Designing a nanobody against a SnoaL-like protein

How can a small binder grip a surface that mixes oily patches with charges of both signs? That is the problem posed by this SnoaL-like domain-containing protein from an Actinomycetes bacterium. The site combines a proline-rich loop with neighbouring helices, and its leucines and phenylalanines lie among acidic and basic side chains. All structures and binding effects here are computed estimates that only experiments could confirm.

Target sequence: MTAEFSAVEAARECLDMIQAFDIAGAAGRFAPEGVLELPMRPEPLPRQLRGADIEKFMRLLPKLFARLDFVERRYHQSTTPTSAVVEYRGDAVTHTGKPYLNTYIGVFEFDDQGRVLLWREYFDPLVLQQTFAD

Starting nanobody sequence: QVQLQESGGGLVQAGGSLRLSCAASGNISSIFVMGWYRQAPGKEREFVAAIALLDYTHYADSVKGRFTISRDNAKNTVYLQMNSLKPEDTAVYYCASDNNEYWGQGTQVTVSS

Folding the sequences together gives this model.
């Protein structure tokens, strides 16, 4: 990675693409071996997604939410230049008008070409489930 | 409590098809995700497929393109359509839900060459 690469900026761009529902753009940031990890996801749903499964999962987001904003972002640059951590809040509304408010930590690791090797996202799964419960 | 009941297993020749069913009953309004695992003799139980909100689906690599998970919400039933079966698919197939808290008793699938 050249001196102009910023892991914090790369992480910000990933969040911005999701917020804009630019799913192809966000999924396209992953290296071929890259992993989207969702440790809090309820089994039997997978907690690690690779390849085409990343975009397939991300395409659910505009179907769930009419608007999804990532607010109160706090970026932390790791001592490893290609890694960053982001604390942020999700502020969204469903297509039926229900509010969705959640808290996230995202851990990002990038390869030497600036592609995502790991995006590990922690969130409260009960908030998500309760938002979409009948 | 949630109860899960599998059906549809059996013996089939390689290249054939089977459809498994998993009927859910009890406090089913609390179920957010359902899926299938399988366990061959002497092996660890492994993930096969899952279905969740908005019919989001996920498949193990070994079954992609051959197996399809679906559900009928009116019947509270999840299906696993298994096509192009191979002897390697021989296993007991289990239905599971919600952090693997609920399991069915399993149904045997045997694929002969």
């Amino acid at each position: 990675m050249t001196a102009e690469f910023s892991a914090v900026e790369a992480a910000r761009e990933c969040l911005d693409m999701i917020q804009a529902f630019d799913i192809a753009g966000a999924a396209g940031r992953f290296a071929p071996e890259g992993v989207l990890e969702l440790p809090m996801r309820p089994e039997p749903l997978p907690r690690q997604l690779r390849g085409a499964d990343i975009e397939k999962f991300m395409r659910l987001l505009p179907k769930l939410f009419a608007r999804l904003d990532f607010v109160e972002r706090r970026y932390h640059q790791s001592t490893t230049p290609t890694s960053a951590v982001v604390e942020y809040r999700g502020d969204a509304v469903t297509h039926t008008g229900k509010p969705y408010l959640n808290t996230y930590i995202g851990v990002f690791e990038f390869d030497d070409q600036g592609r995502v090797l790991l995006w590990r996202e922690y969130f409260d799964p009960l908030v998500l489930q309760q938002t979409f419960a009948d | 409590q949630v109860q899960l009941q599998e059906s549809g297993g059996g013996l089939v020749q390689a290249g054939g098809s089977l459809r498994l069913s998993c009927a859910a009953s009890g406090n089913i309004s609390s179920i957010f995700v359902m899926g299938w695992y399988r366990q061959a003799p002497g092996k660890e139980r492994e993930f096969v497929a899952a279905i969740a909100l908005l019919d989001y689906t996920h498949y193990a690599d070994s079954v992609k393109g051959r197996f399809t998970i679906s559900r009928d919400n009116a019947k509270n039933t999840v299906y696993l359509q298994m096509n192009s079966l191979k002897p390697e698919d021989t296993a007991v197939y289990y239905c599971a839900s919600d952090n693997n808290e609920y399991w069915g008793q399993g149904t045997q699938v045997t694929v002969s060459s």

Residues are numbered sequentially along each chain, with no antibody numbering scheme. Initially, the binder's CDR1 and CDR3 loops and part of its framework meet the target's P42–L45 stretch, while CDR2 reaches the helix carrying target K56 and L60. Every substitution is in the binder, and each design is built on and compared with the best design so far.

1. Does G35R render the binder less effective at binding the target? Result: Yes, far less effective, by prediction. G35, at the end of CDR1, only grazes target P44, and with arginine there the model finds no reliable arrangement of the complex. Glycine has no side chain, so a long, charged one probably lacks room beside the target loop. G35 stays.

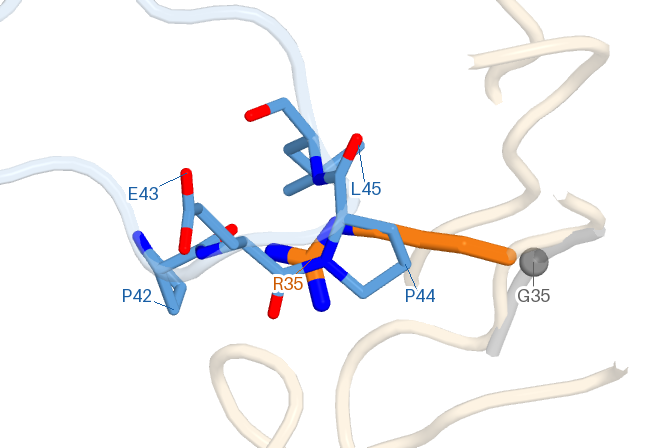
G35R near target P42, E43, P44 and L45, with the variant laid onto the earlier design's pose (old side chain gray, new one orange, target residues blue). Dashes in these pictures mark polar contacts in a single prediction; the text counts only contacts that most of the models share.

2. Is N100R likely to be harmful to binding? Result: No, it is predicted to be beneficial. In CDR3, N100 rests against target E43 and hydrogen-bonds to it. Arginine forms a salt bridge instead, and that pairing of opposite charges may explain the gain in this design. Elsewhere, binder F32 shifts from target A133 to P42, and CDR2 loses contacts with target F57 and K56. N100R is carried forward.

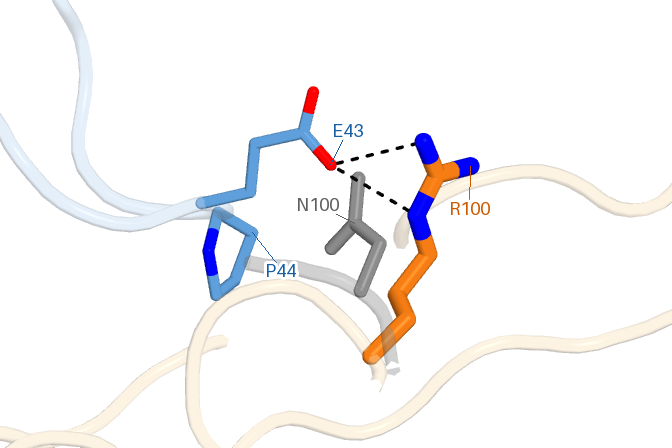
N100R beside target E43 and P44.

3. Is L53D with Y56W an upgrade? Result: No, it is a large predicted downgrade. In CDR2, L53 lies against target L64 and F132, and Y56 against target L45, K56 and L60. The variant has no dependable pose. Aspartate puts a charge on an oily patch and tryptophan adds bulk, so either could be responsible. Neither is kept.

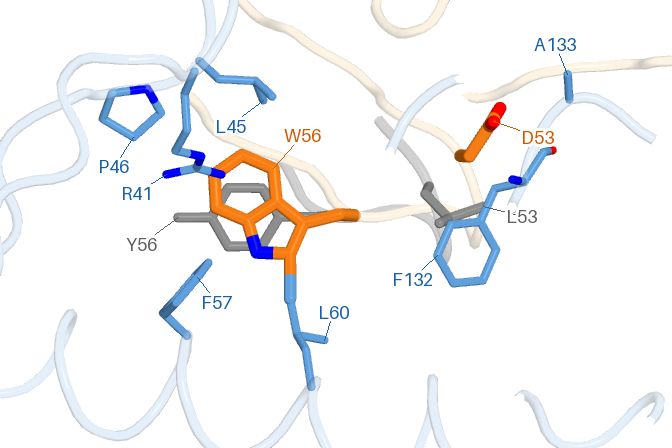
L53D and Y56W with target R41, L45, F57, L60 and F132.

4. Can I order H58E with E101K without worrying about losing binding? Result: On the prediction, yes; binding should improve. H58 in CDR2 touches target P46. Glutamate keeps that contact and adds a salt bridge to target R41, while binder F47 and A50 gain contacts with target P46 and L45, and F32 moves back from P42 to A133. Position 101 in CDR3 has no lasting target contact with either side chain. The salt bridge is an appealing explanation, but the substitutions arrive together and neither can take the credit alone. Both are carried forward.

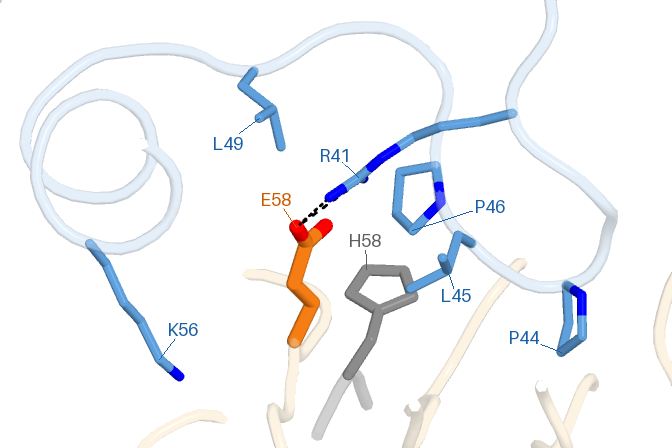
H58E among target R41, P44, L45 and P46.

5. Is binding to the target preserved in the R100N variant? Result: Preserved and improved, in the model. In the best design so far, R100 only brushes target E43 and no longer makes its salt bridge. Restoring asparagine brings back close contact and a hydrogen bond. The better residue here seems to be whichever actually engages E43, and that depends on the rest of the binder. N100 is reinstated.

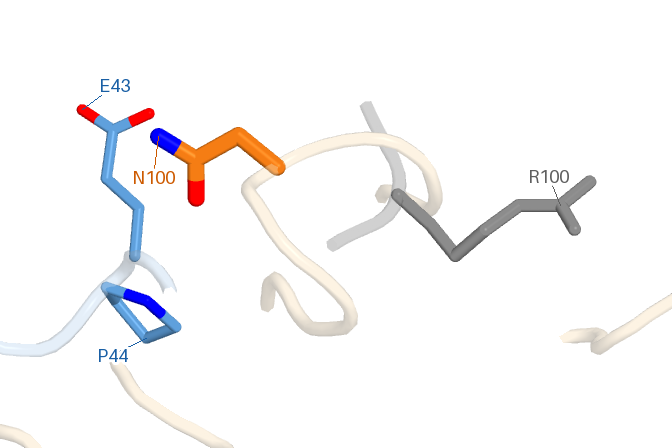
R100N beside target E43 and P44, with the old binder laid onto the new pose.

6. How should the F32D variant be ranked against the best design so far? Result: Below it in predicted binding. The ring of F32 in CDR1 leans on target Q129 and A133, whereas aspartate scarcely reaches Q129. Binder Y56 gains a hydrogen bond to target R41, but a small, charged side chain apparently cannot replace the ring's broad nonpolar surface. F32 stays.

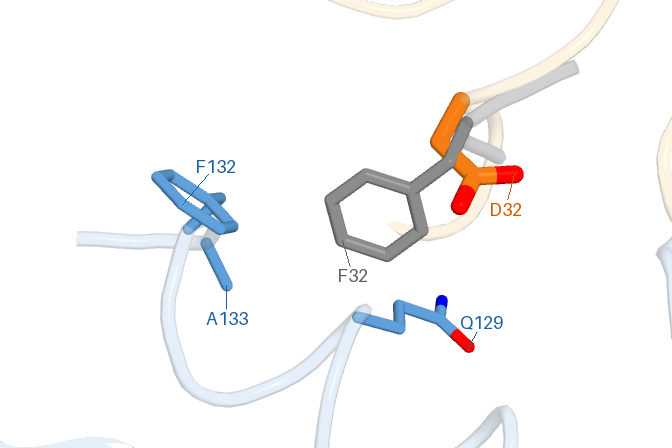
F32D near target Q129, F132 and A133.

7. Does E58P with D98E render the binder less effective? Result: Yes, it is predicted to be far less effective. Proline at 58 touches target L45 and P46 but gives up the salt bridge to R41. In CDR3, D98 only skims target E43, while E98 reaches P42. Binder Y56 gains contact with R41, but V33, F47 and A50 each lose a contact with the target loop. The missing charge pair and proline's backbone constraint are plausible causes, though D98E may contribute. Both are dropped.

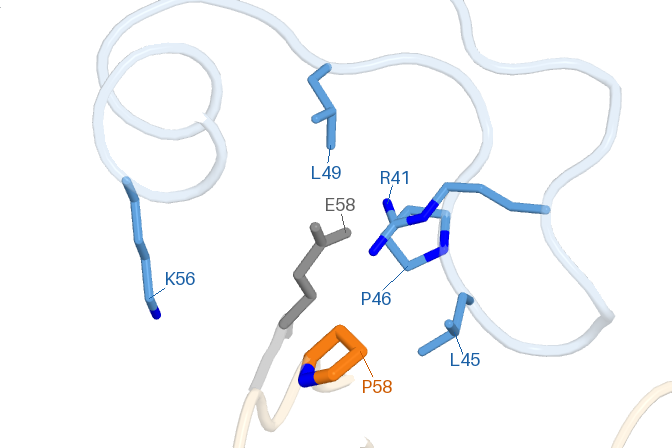
E58P with target R41, L45, P46 and K56.

8. Is Y56W alone likely to be harmful to binding? Result: Yes, it is predicted to be very harmful. Y56 nestles among target L45, K56, F57 and L60, linking the loop to the helix. Tryptophan keeps the helix contacts but loses L45. Binder L54 also leaves target L60, T57 loses a hydrogen bond to target K56, and F32 leaves A133. The larger ring seems to unsettle its neighbours, and this substitution could by itself account for design 3. Y56 stays.

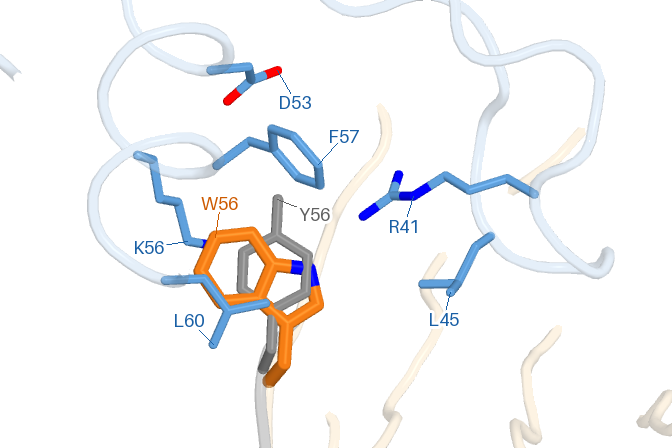
Y56W among target L45, K56, F57 and L60.

9. Is V33S with Y56R an upgrade? Result: No, the model makes it a steep downgrade. V33 in CDR1 contacts target P42, P44 and L45, and Y56 occupies its largely nonpolar niche. With both replaced, no credible pose emerges. Serine brings a polar group to the prolines, and arginine brings positive charge near target R41 and K56. Either may be unwelcome, and neither is kept.

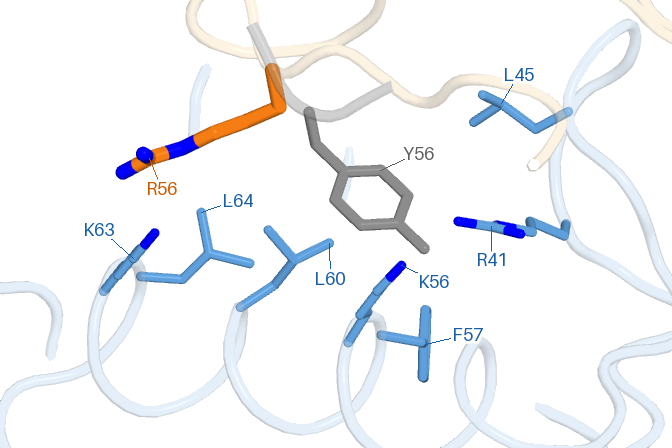
Y56R with target R41, L45, K56, F57 and L60.

10. Can I order I31S with V33A without worrying about losing binding? Result: Yes, as far as prediction goes; binding should improve. Position 31 in CDR1 makes no steady target contact before or after. Alanine at 33 keeps target L45 but gives up P42 and P44. Meanwhile, binder F32 leaves target A133 and gains P42, L45 and L128. A smaller neighbour may let the ring settle between loop and helix, although the effect of I31S cannot be separated out. Both are carried forward.

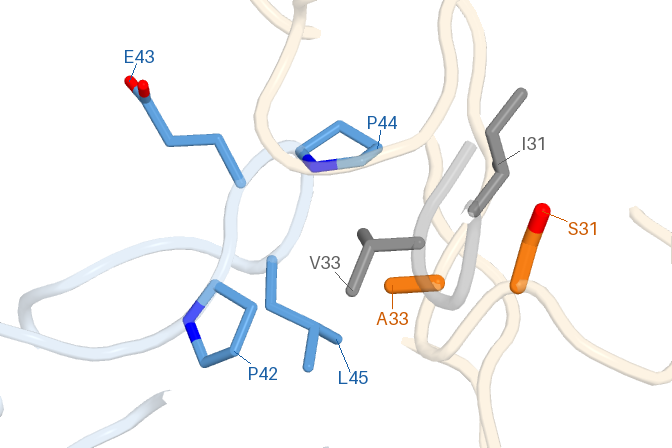
I31S and V33A with target P42, E43, P44 and L45.

11. Is binding preserved in the N100P variant? Result: No, predicted binding is reduced. N100 lies against target E43, whereas proline has no stable contact. Binder N99 loses target P42, and A52 and Y56 lose L45. D98 gains contact with P42 and a hydrogen bond to target Q129, evidently not enough to compensate. Proline cannot donate a hydrogen bond and restricts the backbone, which may pull CDR3 out of position. N100 stays.

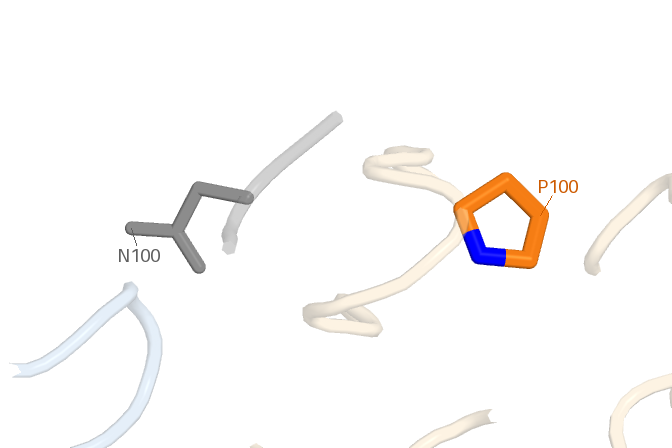
N100P, with the old binder laid onto the new pose and no target residue close enough to be drawn.

12. How should the F32M variant be ranked against the best design so far? Result: Below it, according to the model. F32 now touches target P42, L45, L128 and Q129. Methionine holds none of these steadily, and binder N99 loses its hydrogen bond to Q129. Together with F32D, this suggests that nonpolar character alone is insufficient and that the flat, rigid ring matters. F32 is retained.

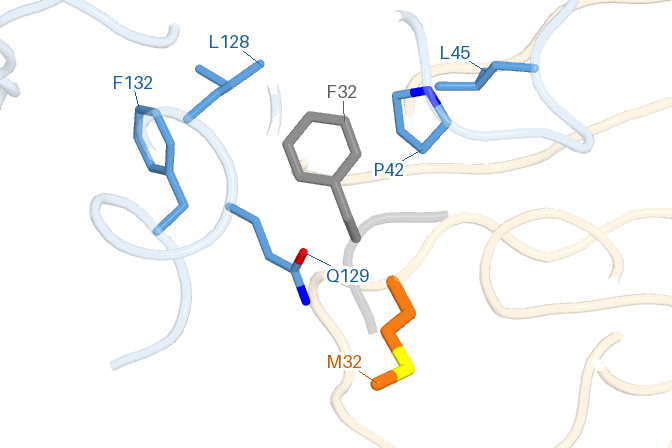
F32M among target P42, L45, L128 and Q129.

13. Does Y56N render the binder less effective? Result: Yes, much less effective in the prediction. Asparagine keeps target L60 but loses L45, K56 and F57. Hydrogen bonds from binder T57 to target K56 and from binder N99 to target Q129 also disappear. Since tryptophan fares badly too, this niche appears to need a side chain of about tyrosine's size and shape. Y56 is retained.

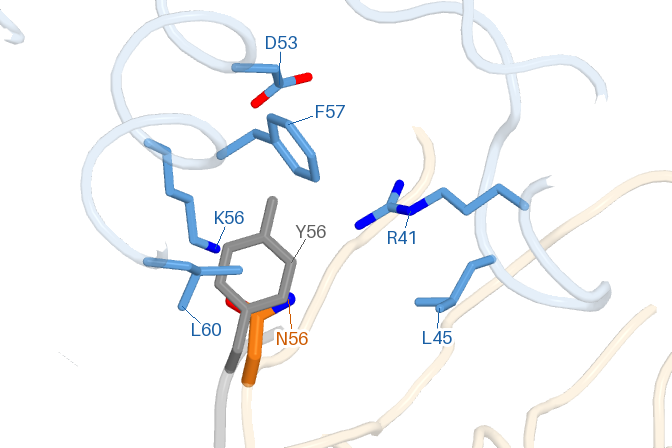
Y56N with target L45, K56, F57 and L60.

14. Is G35E likely to be harmful to binding? Result: Yes, the predicted harm is large. Glycine's faint contact with target P44 gives way to a complex that the model cannot place with confidence. Arginine has the same effect with the opposite charge, which points to crowding, or to the cost of burying any charge here. G35 stays.

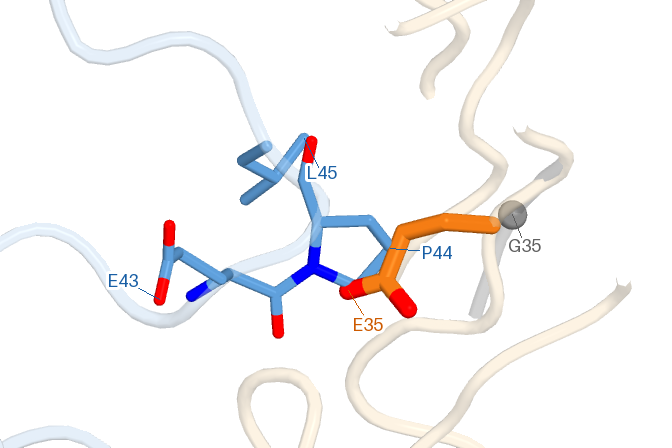
G35E near target E43, P44 and L45, with the variant laid onto the earlier design's pose.

15. Is S30T an upgrade? Result: No, more of a sidegrade, with predicted binding about the same. Neither serine nor threonine at this CDR1 position makes a persistent target contact, so the extra methyl group probably has little to act on. S30 stays.

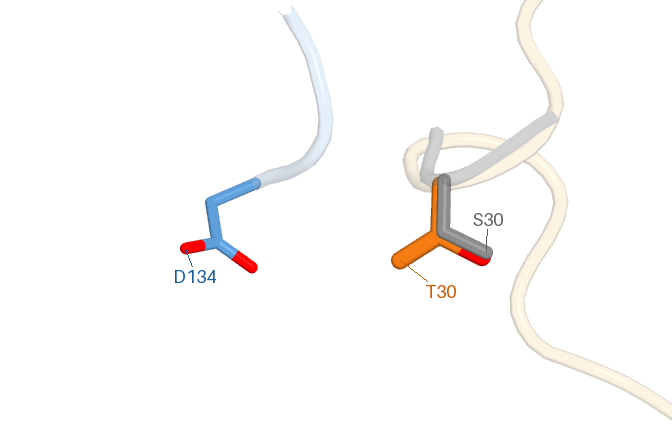
S30T with target D134.

16. Can I order G35Y with A50Y without worrying about losing binding? Result: No, predicted binding drops sharply. G35 grazes target P44, and A50 in CDR2 touches P44 and L45. Both tyrosines reach L45, but neither touches P44. Binder F47 picks up P44, while F32 loses P42 and L45, and A33 loses L45. The added rings probably crowd the target loop away from CDR1, though their separate effects are unknown. Neither is kept.

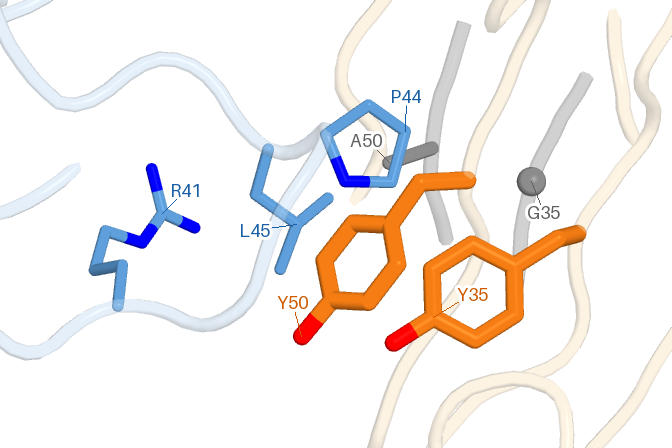
G35Y and A50Y with target R41, P44 and L45.

The overall best is design 10, which carries I31S, V33A, H58E and E101K relative to the start. Its predicted binding is far better than the starting nanobody's, and its interface is modelled with confidence.

Final sequence: QVQLQESGGGLVQAGGSLRLSCAASGNISSSFAMGWYRQAPGKEREFVAAIALLDYTEYADSVKGRFTISRDNAKNTVYLQMNSLKPEDTAVYYCASDNNKYWGQGTQVTVSS

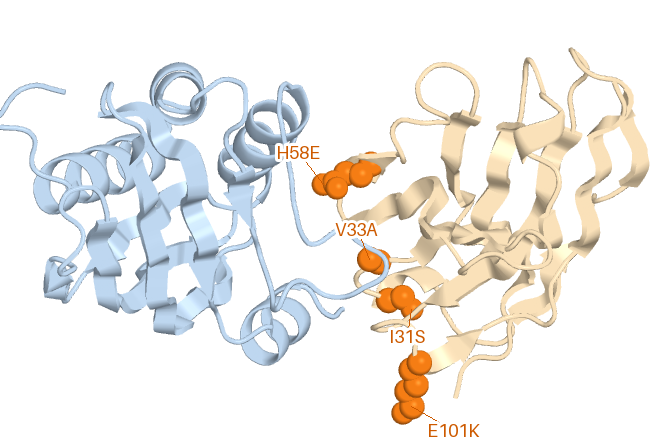
The whole final complex, with the target pale blue, the binder pale orange and side chains that differ from the start as orange spheres.

What does this target want from a binder? The predictions favor room for its P42–P46 loop, with glycine at binder position 35 and small nonpolar residues at 33 and 50, although those last two are only varied alongside other substitutions. On either side, they favor aromatic residues that link the loop to a helix: F32 toward target L128 and Q129, and Y56 toward target K56, F57 and L60. Binder L53 and L54 cover the oily patch around target L60, L64 and F132.

Among polar contacts, the predictions favor E58 opposite target R41 and, in this background, N100 against target E43. Binder N99 hydrogen-bonds to the backbone of target E43, T57 hydrogen-bonds to target K56, and framework K64 pairs with target D53, but these positions are untested, as are the contacts of framework Y37 and F47 with the loop's prolines. The changes to avoid, on these predictions, are bulk or charge at 35, loss of the ring at 32, a larger or smaller side chain at 56, proline at 100 and, less certainly, proline at 58 or a charge at 53.